Substitutions in a minibinder directed at an acylphosphatase

The target is an acylphosphatase from Verrucomicrobiota. Its site consists mainly of β-strands rich in charged residues, one of which pairs with the third strand of a 77-residue minibinder. All structures and effects on binding are computed, not measured, and may be mistaken.

Target sequence: MWVGGVEDWREKGQNCGMVAKRISYRGKVQGVGFRYSVRQIAEGFTISGHATNQPDGTVEVFLQGDREEVEGMEKEIGVSHLAGFIREANGKEVESVPGLKGFQIQ

Starting binder sequence: SIMVYNMFLEVMKELYPKILEATMRPSDSGDLYLIKLALYDEGGKLLRIDVNIKISDLEAMTKEQMKEKFRGVVENP

The two are predicted to dock like this:
């Protein structure tokens, strides 16, 4: 007899919420098509955001969407052909940006 | 390596004694360390920071270099 129930499938695997993550990629990430490859990967996800070359030689990637989509895209970048270009990636959850649409290269 | 892992734990304890999470694992591809940090900032906000770094780069650091690296990541992510 089961009382007080398993409610977990509703809370974990099916909670959708807007999250945003900013990831700084360091390595051979500028001048090698990195930002364009990230945008191509984003097409397989429901993600808004951008990939921006920074003056310090890094690429900043901003990912916004459902948590599962953001985490999935971040993982996909790290196991893609881009992995060999990355020496370091530093990610942090940040405030979402209302009204952000599409994925832009900046 | 176990030596670098122990140094990492020592560094994180010295920098952030109240840290909630400090883990390090090799990536599936075997060329990165996947590091997860969780701690409260001065305002009480929970910070979750992921550091994925080339194994060779972290293995080449002295303890002092590792301290400066992680201090910089936490304070200026």
């Amino acid at each position: 007899m089961w009382v007080g129930g398993v409610e977990d499938w509703r809370e974990k695997g099916q909670n959708c919420g807007m999250v945003a993550k900013r990831i700084s990629y360091r390595g051979k990430v500028q001048g090698v098509g990195f930002r364009y490859s990230v945008r191509q990967i984003a097409e397989g996800f429901t993600i808004s955001g951008h990939a921006t070359n920074q003056p310090d030689g890094t690429v900043e990637v901003f990912l916004q969407g459902d948590r599962e989509e953001v985490e999935g895209m971040e993982k996909e970048i790290g196991v893609s052909h881009l992995a060999g270009f990355i020496r370091e990636a530093n990610g942090k959850e940040v405030e979402s940006v209302p009204g952000l649409k599409g994925f832009q290269i900046q | 390596s176990i030596m670098v892992y122990n140094m990492f734990l020592e560094v994180m304890k010295e920098l952030y004694p109240k840290i909630l999470e400090a883990t390090m694992r090799p990536s599936d591809s075997g060329d990165l360390y996947l590091i997860k940090l969780a701690l409260y900032d001065e305002g009480g906000k929970l910070l979750r920071i992921d550091v994925n770094i080339k194994i060779s780069d972290l293995e080449a650091m002295t303890k002092e270099q590792m301290k400066e690296k992680f201090r910089g990541v936490v304070e200026n992510p």

In the starting design, binder D50, N52 and K54 form backbone hydrogen bonds with target G91, A89 and R87, respectively. Each candidate is built on, and compared with, the best design so far, termed the incumbent.

Candidate 1 carries N6→E in the binder's first helix, where the asparagine has no persistent target contact. Predicted binding is much stronger, and this becomes the incumbent. E6 makes no lasting contact either, while binder P77 leaves target K92 and binder K69 approaches target R26. These contacts do not explain the gain.

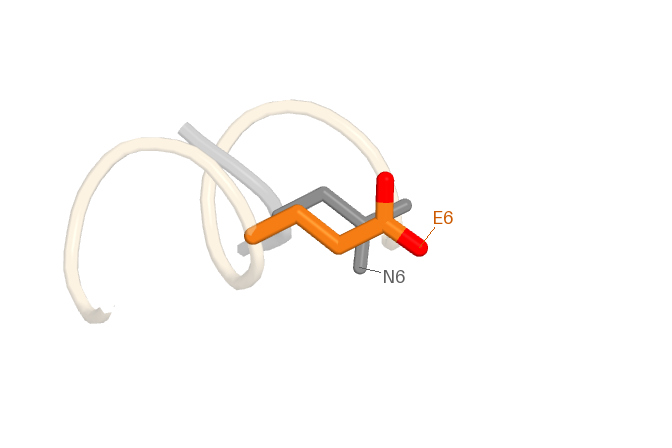
N6→E, with the old side chain gray and the new one orange; target residues, blue in other close-ups, are too distant to draw. Throughout, dashed lines are the polar contacts of just the one model drawn; some don't hold up in repeat predictions, and the text doesn't count them.

Candidate 2 combines I53→A and N76→Q. Strand residue I53 rests against target E88, and loop residue N76 grazes target K92. The pair is predicted to be neutral and is not retained. A53 still meets E88, and Q76 and binder P77 gain backbone-mediated hydrogen bonds to target K92 and R22, respectively. The full bulk of isoleucine may be dispensable.

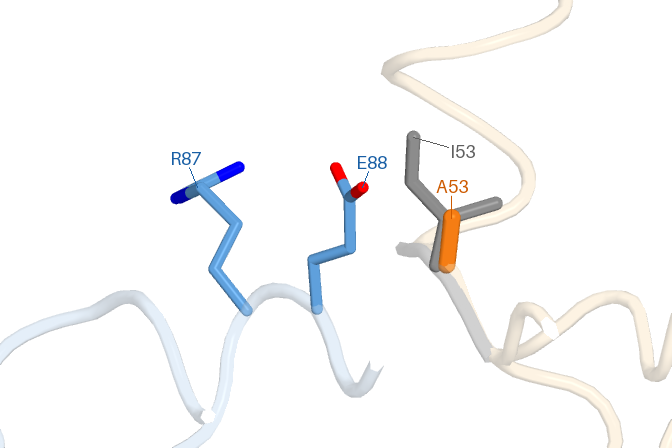
I53→A beside target R87 and E88.

Candidate 3 introduces N52→Y, where the backbone pairs with target A89, and D57→L, where the second helix forms a salt bridge with target R87. It is far inferior by the score. Y52 keeps the pairing, lies against target A89 and E74 and hydrogen-bonds to E74, but L57 only leans on R87, and binder I53 leaves target E88. The lost bridge or the bulky ring could be responsible.

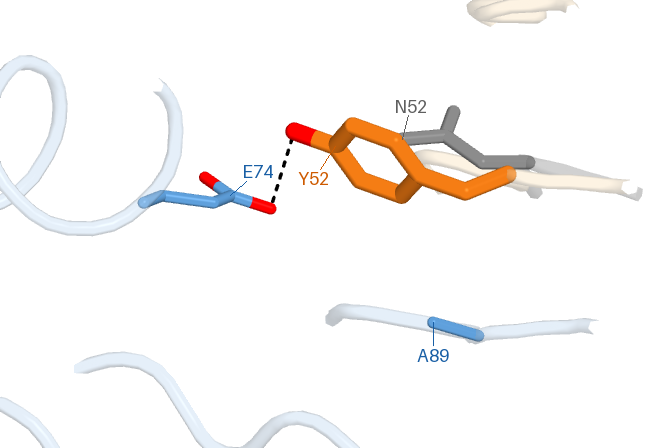
N52→Y with target E74 and A89.

In candidate 4, I53→Y accompanies N76→Q, replacing the residues that adjoin target E88 and brush target K92. Predicted binding is much weaker, and the binder cannot be placed reliably. Since Q76 is tolerated in candidate 2, the tyrosine is the likely cause, perhaps through crowding.

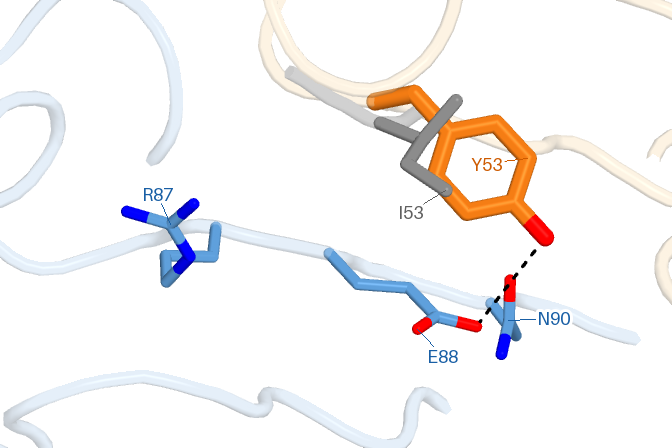
I53→Y with target R87, E88 and N90.

Candidate 5 changes the same neighbor of target E88 through I53→N alone. This is predicted to be strongly deleterious. N53 still touches E88, so contact alone is insufficient. Together with the alanine and tyrosine variants, this suggests a position suited to nonpolar side chains of limited size.

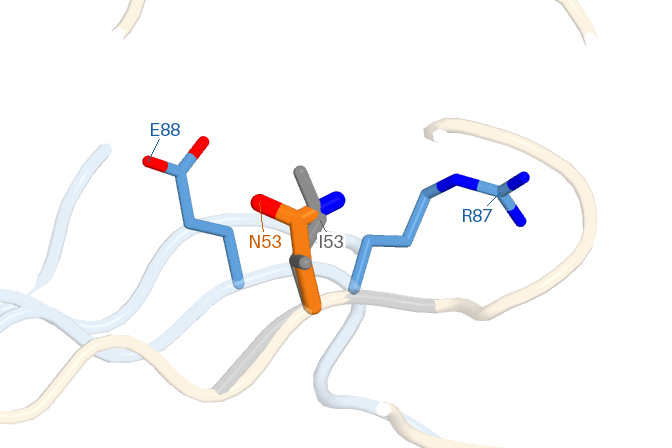
I53→N near target R87 and E88, with the old binder superposed on the new pose.

Candidate 6 carries D50→S. The aspartate forms a salt bridge with target K21 but also sits near the like-charged target E74. The candidate is superior by the score and becomes the incumbent. S50 hydrogen-bonds to both residues, plausibly relieving repulsion while keeping a polar link. Binder R48 also extends the strand pairing to target E93, despite approaching target R67.

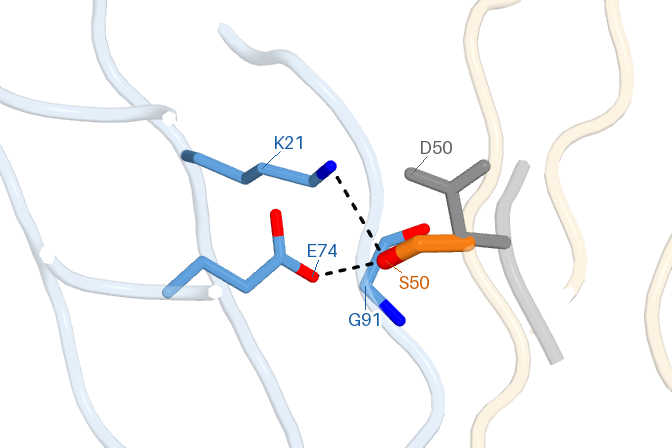
D50→S with target K21, E74 and G91.

Candidate 7 makes the substitution R48→Y, removing the arginine that lies along target E93 and near target R67. Predicted binding weakens sharply, and no dependable bound arrangement emerges. Any relief of repulsion is apparently outweighed by losing the arginine or accommodating a ring.

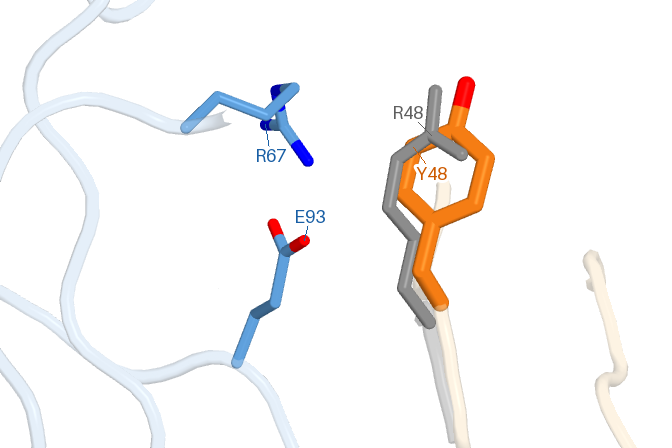
R48→Y near target R67 and E93, with the variant superposed on the earlier design's pose.

Candidate 8 joins K18→G, in a loop without lasting target contact, to S50→D, which replaces the serine bonded to target K21 and E74. The combination is predicted to be deleterious. D50 regains its bridge to K21 and its proximity to E74, and binder R48 loses its pairing with target E93. Reversing candidate 6 could account for the result, although the glycine may contribute.

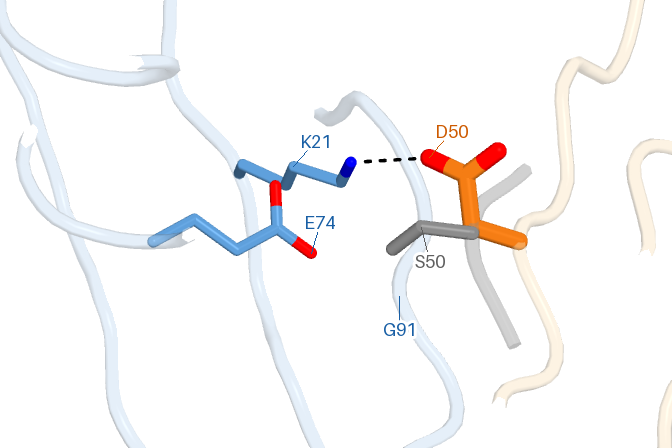
S50→D with target K21, E74 and G91.

In candidate 9, K69→H replaces a third-helix lysine that forms a salt bridge with target E88. Predicted binding is stronger, and H69 is carried forward. The histidine lies against E88 and hydrogen-bonds to it. Binder V51 now also meets E88, and binder V73 reaches target N90 and K92. A shorter side chain may let the helix settle closer.

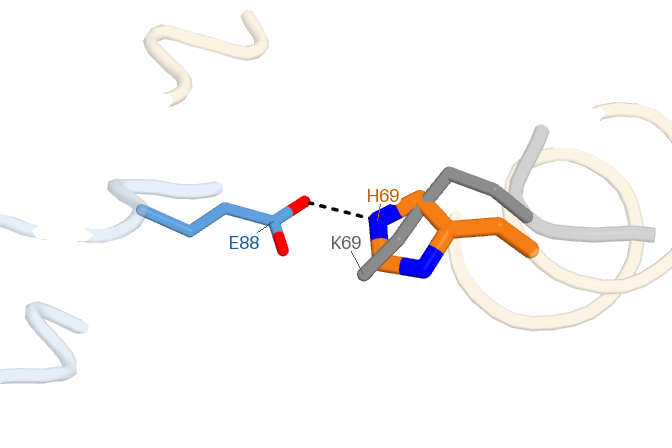
K69→H beside target E88.

Candidate 10 pairs S50→D, again at the serine bonded to target K21 and E74, with S56→E, at a second-helix position lacking stable target contact. The pair is predicted to be beneficial, giving a new incumbent. D50 resumes its earlier contacts, and binder R48 loses its pairing with target E93. Salt bridges now join E56 to target R87 and binder D57 to target R26, and binder V51 touches target N90. Better charge matching may offset the return of aspartate, but E56 is not tested alone.

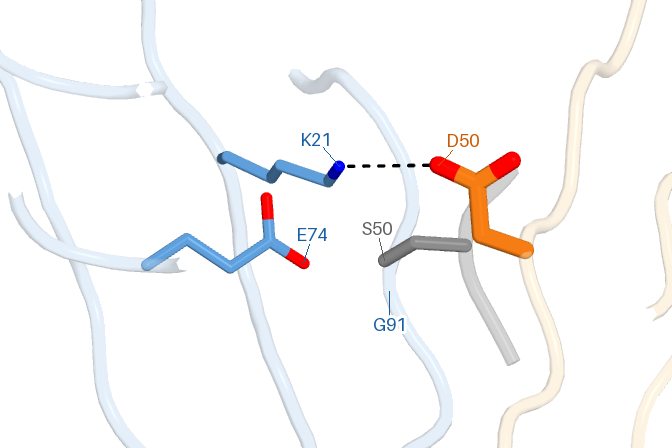
S50→D among target K21, E74 and G91.

Candidate 11 carries K54→V, where the lysine lies along target R87 and pairs with its backbone. Predicted binding is essentially unchanged, and the incumbent stands. Valine, well suited to strands, preserves both contacts. The bridge from binder E56 to R87 disappears, which cautions against treating it as essential.

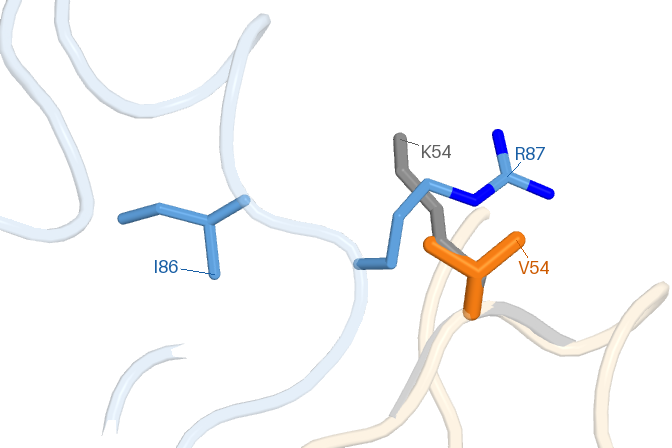
K54→V with target I86 and R87.

Candidate 12 introduces I55→V at a second-helix position that does not consistently touch the target. The substitution is predicted to be neutral and is not kept. Valine likewise lacks a steady partner, so the missing carbon probably matters little to the interface.

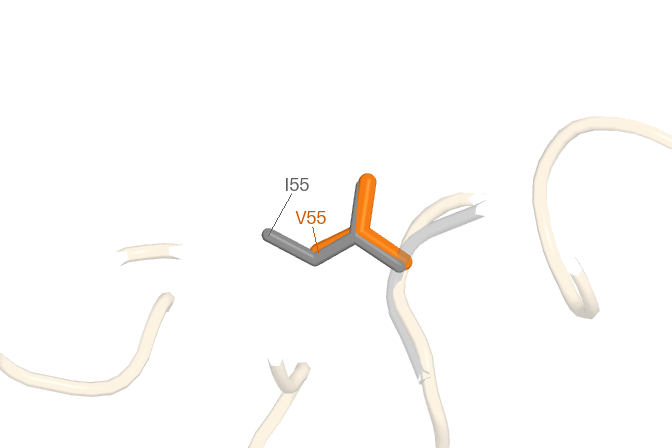
I55→V, with no target residue near enough to draw.

Candidate 13 combines K54→L, alongside target R87, with H69→K, at the histidine bonded to target E88. It is inferior by the score. L54 retains the contacts with R87. K69 bridges to E88 but approaches the positive target R26, and binder V51 and V73 lose their packing against target E88 and N90, respectively. Candidate 9 points to K69 as the likelier cause, without excluding leucine.

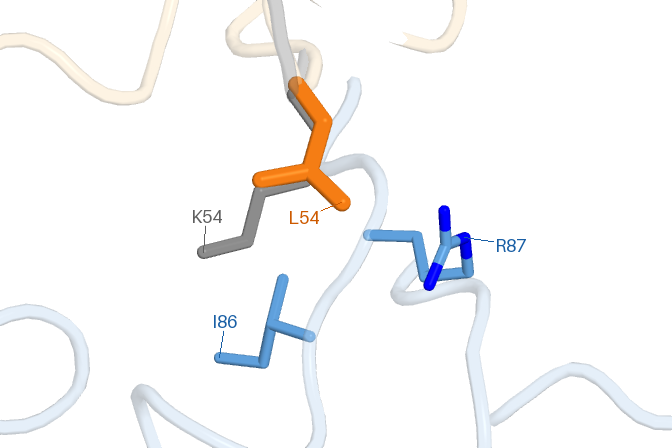
K54→L with target I86 and R87.

In candidate 14, R48→N replaces an arginine that now only skims target G91, K92 and E93. The change is predicted to be strongly deleterious. N48 makes the same marginal contacts, leaving the loss unexplained. As tyrosine also fares poorly here, arginine may support the binder's own structure.

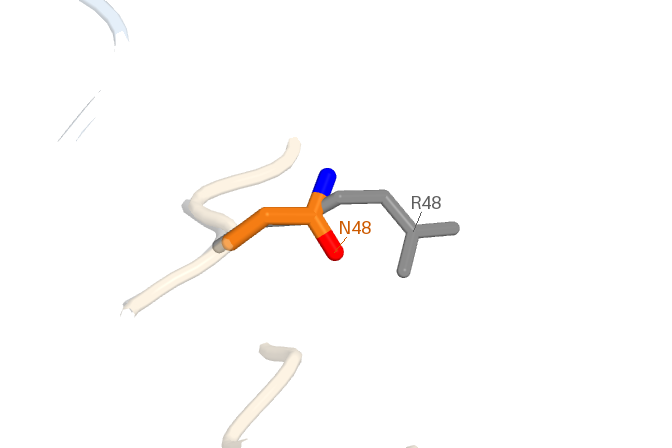
R48→N, with no target residue within drawing range.

Candidate 15 applies L47→V to a strand residue in faint contact with target K92. By the score it is about equal to the incumbent, which is retained. V47 sits more fully against K92, but this peripheral contact appears to add little.

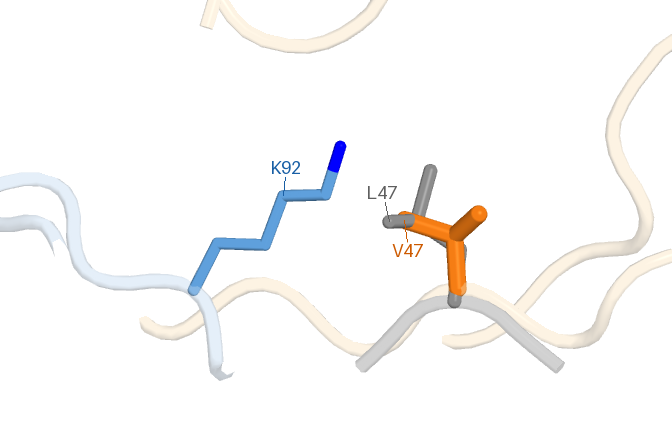
L47→V beside target K92.

Candidate 16 carries D57→I, replacing the aspartate that bridges target R26 and R87. Predicted binding is weaker. I57 merely rests against R87, and binder E56 also loses its bridge to that arginine. Consistent with the leucine in candidate 3, hydrocarbon seems a poor replacement for a carboxylate beside this basic patch.

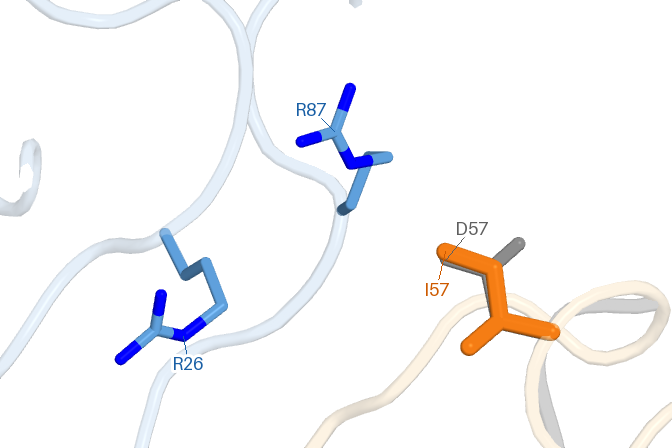
D57→I with target R26 and R87.

Candidate 17 introduces V73→A in the third helix, where valine is seated against target N90. The result is far inferior by the score. Alanine scarcely reaches N90, and binder D57 loses its bridge to target R26. The valine's bulk probably helps position the binder across the site.

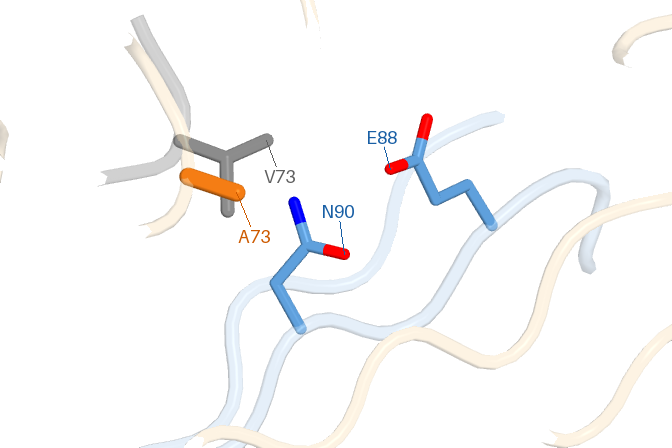
V73→A with target E88 and N90.

The best design overall is candidate 10, whose predicted binding is much stronger than that of the start and whose interface is modelled with confidence. It carries N6→E, S56→E and K69→H, with aspartate restored at position 50.

Final binder sequence: SIMVYEMFLEVMKELYPKILEATMRPSDSGDLYLIKLALYDEGGKLLRIDVNIKIEDLEAMTKEQMKEHFRGVVENP

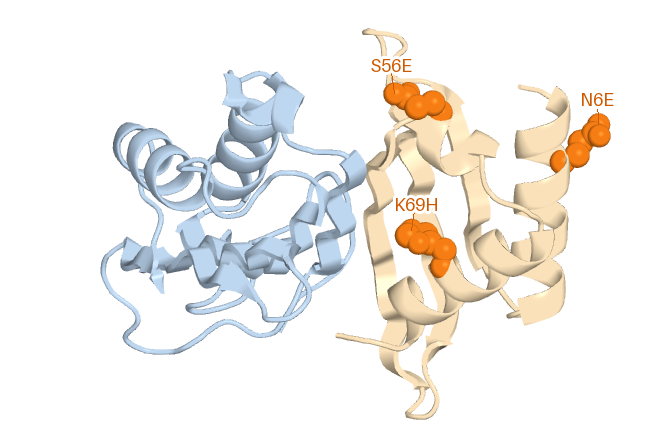
The final complex, with the target pale blue, the binder pale orange and the side chains that differ from the start as orange spheres.

The predictions favor a binder whose positions 50, 52 and 54 pair through the backbone with target G91, A89 and R87. Position 54 accepts lysine or valine. At position 50, serine is preferred in a direct comparison, although aspartate serves in the best design. Acidic side chains suit target R26 and R87, most clearly at binder position 57 and probably at 56. Around target E88 and N90, the favored binder residues are histidine at 69, valine at 73 and a modest nonpolar residue at 53, with V51 packing alongside. Binder E6 and R48 are also favored, for reasons the contacts leave open. The predictions argue against tyrosine or asparagine at 48 or 53, a hydrophobic residue at 57, lysine at 69 and truncation at 73.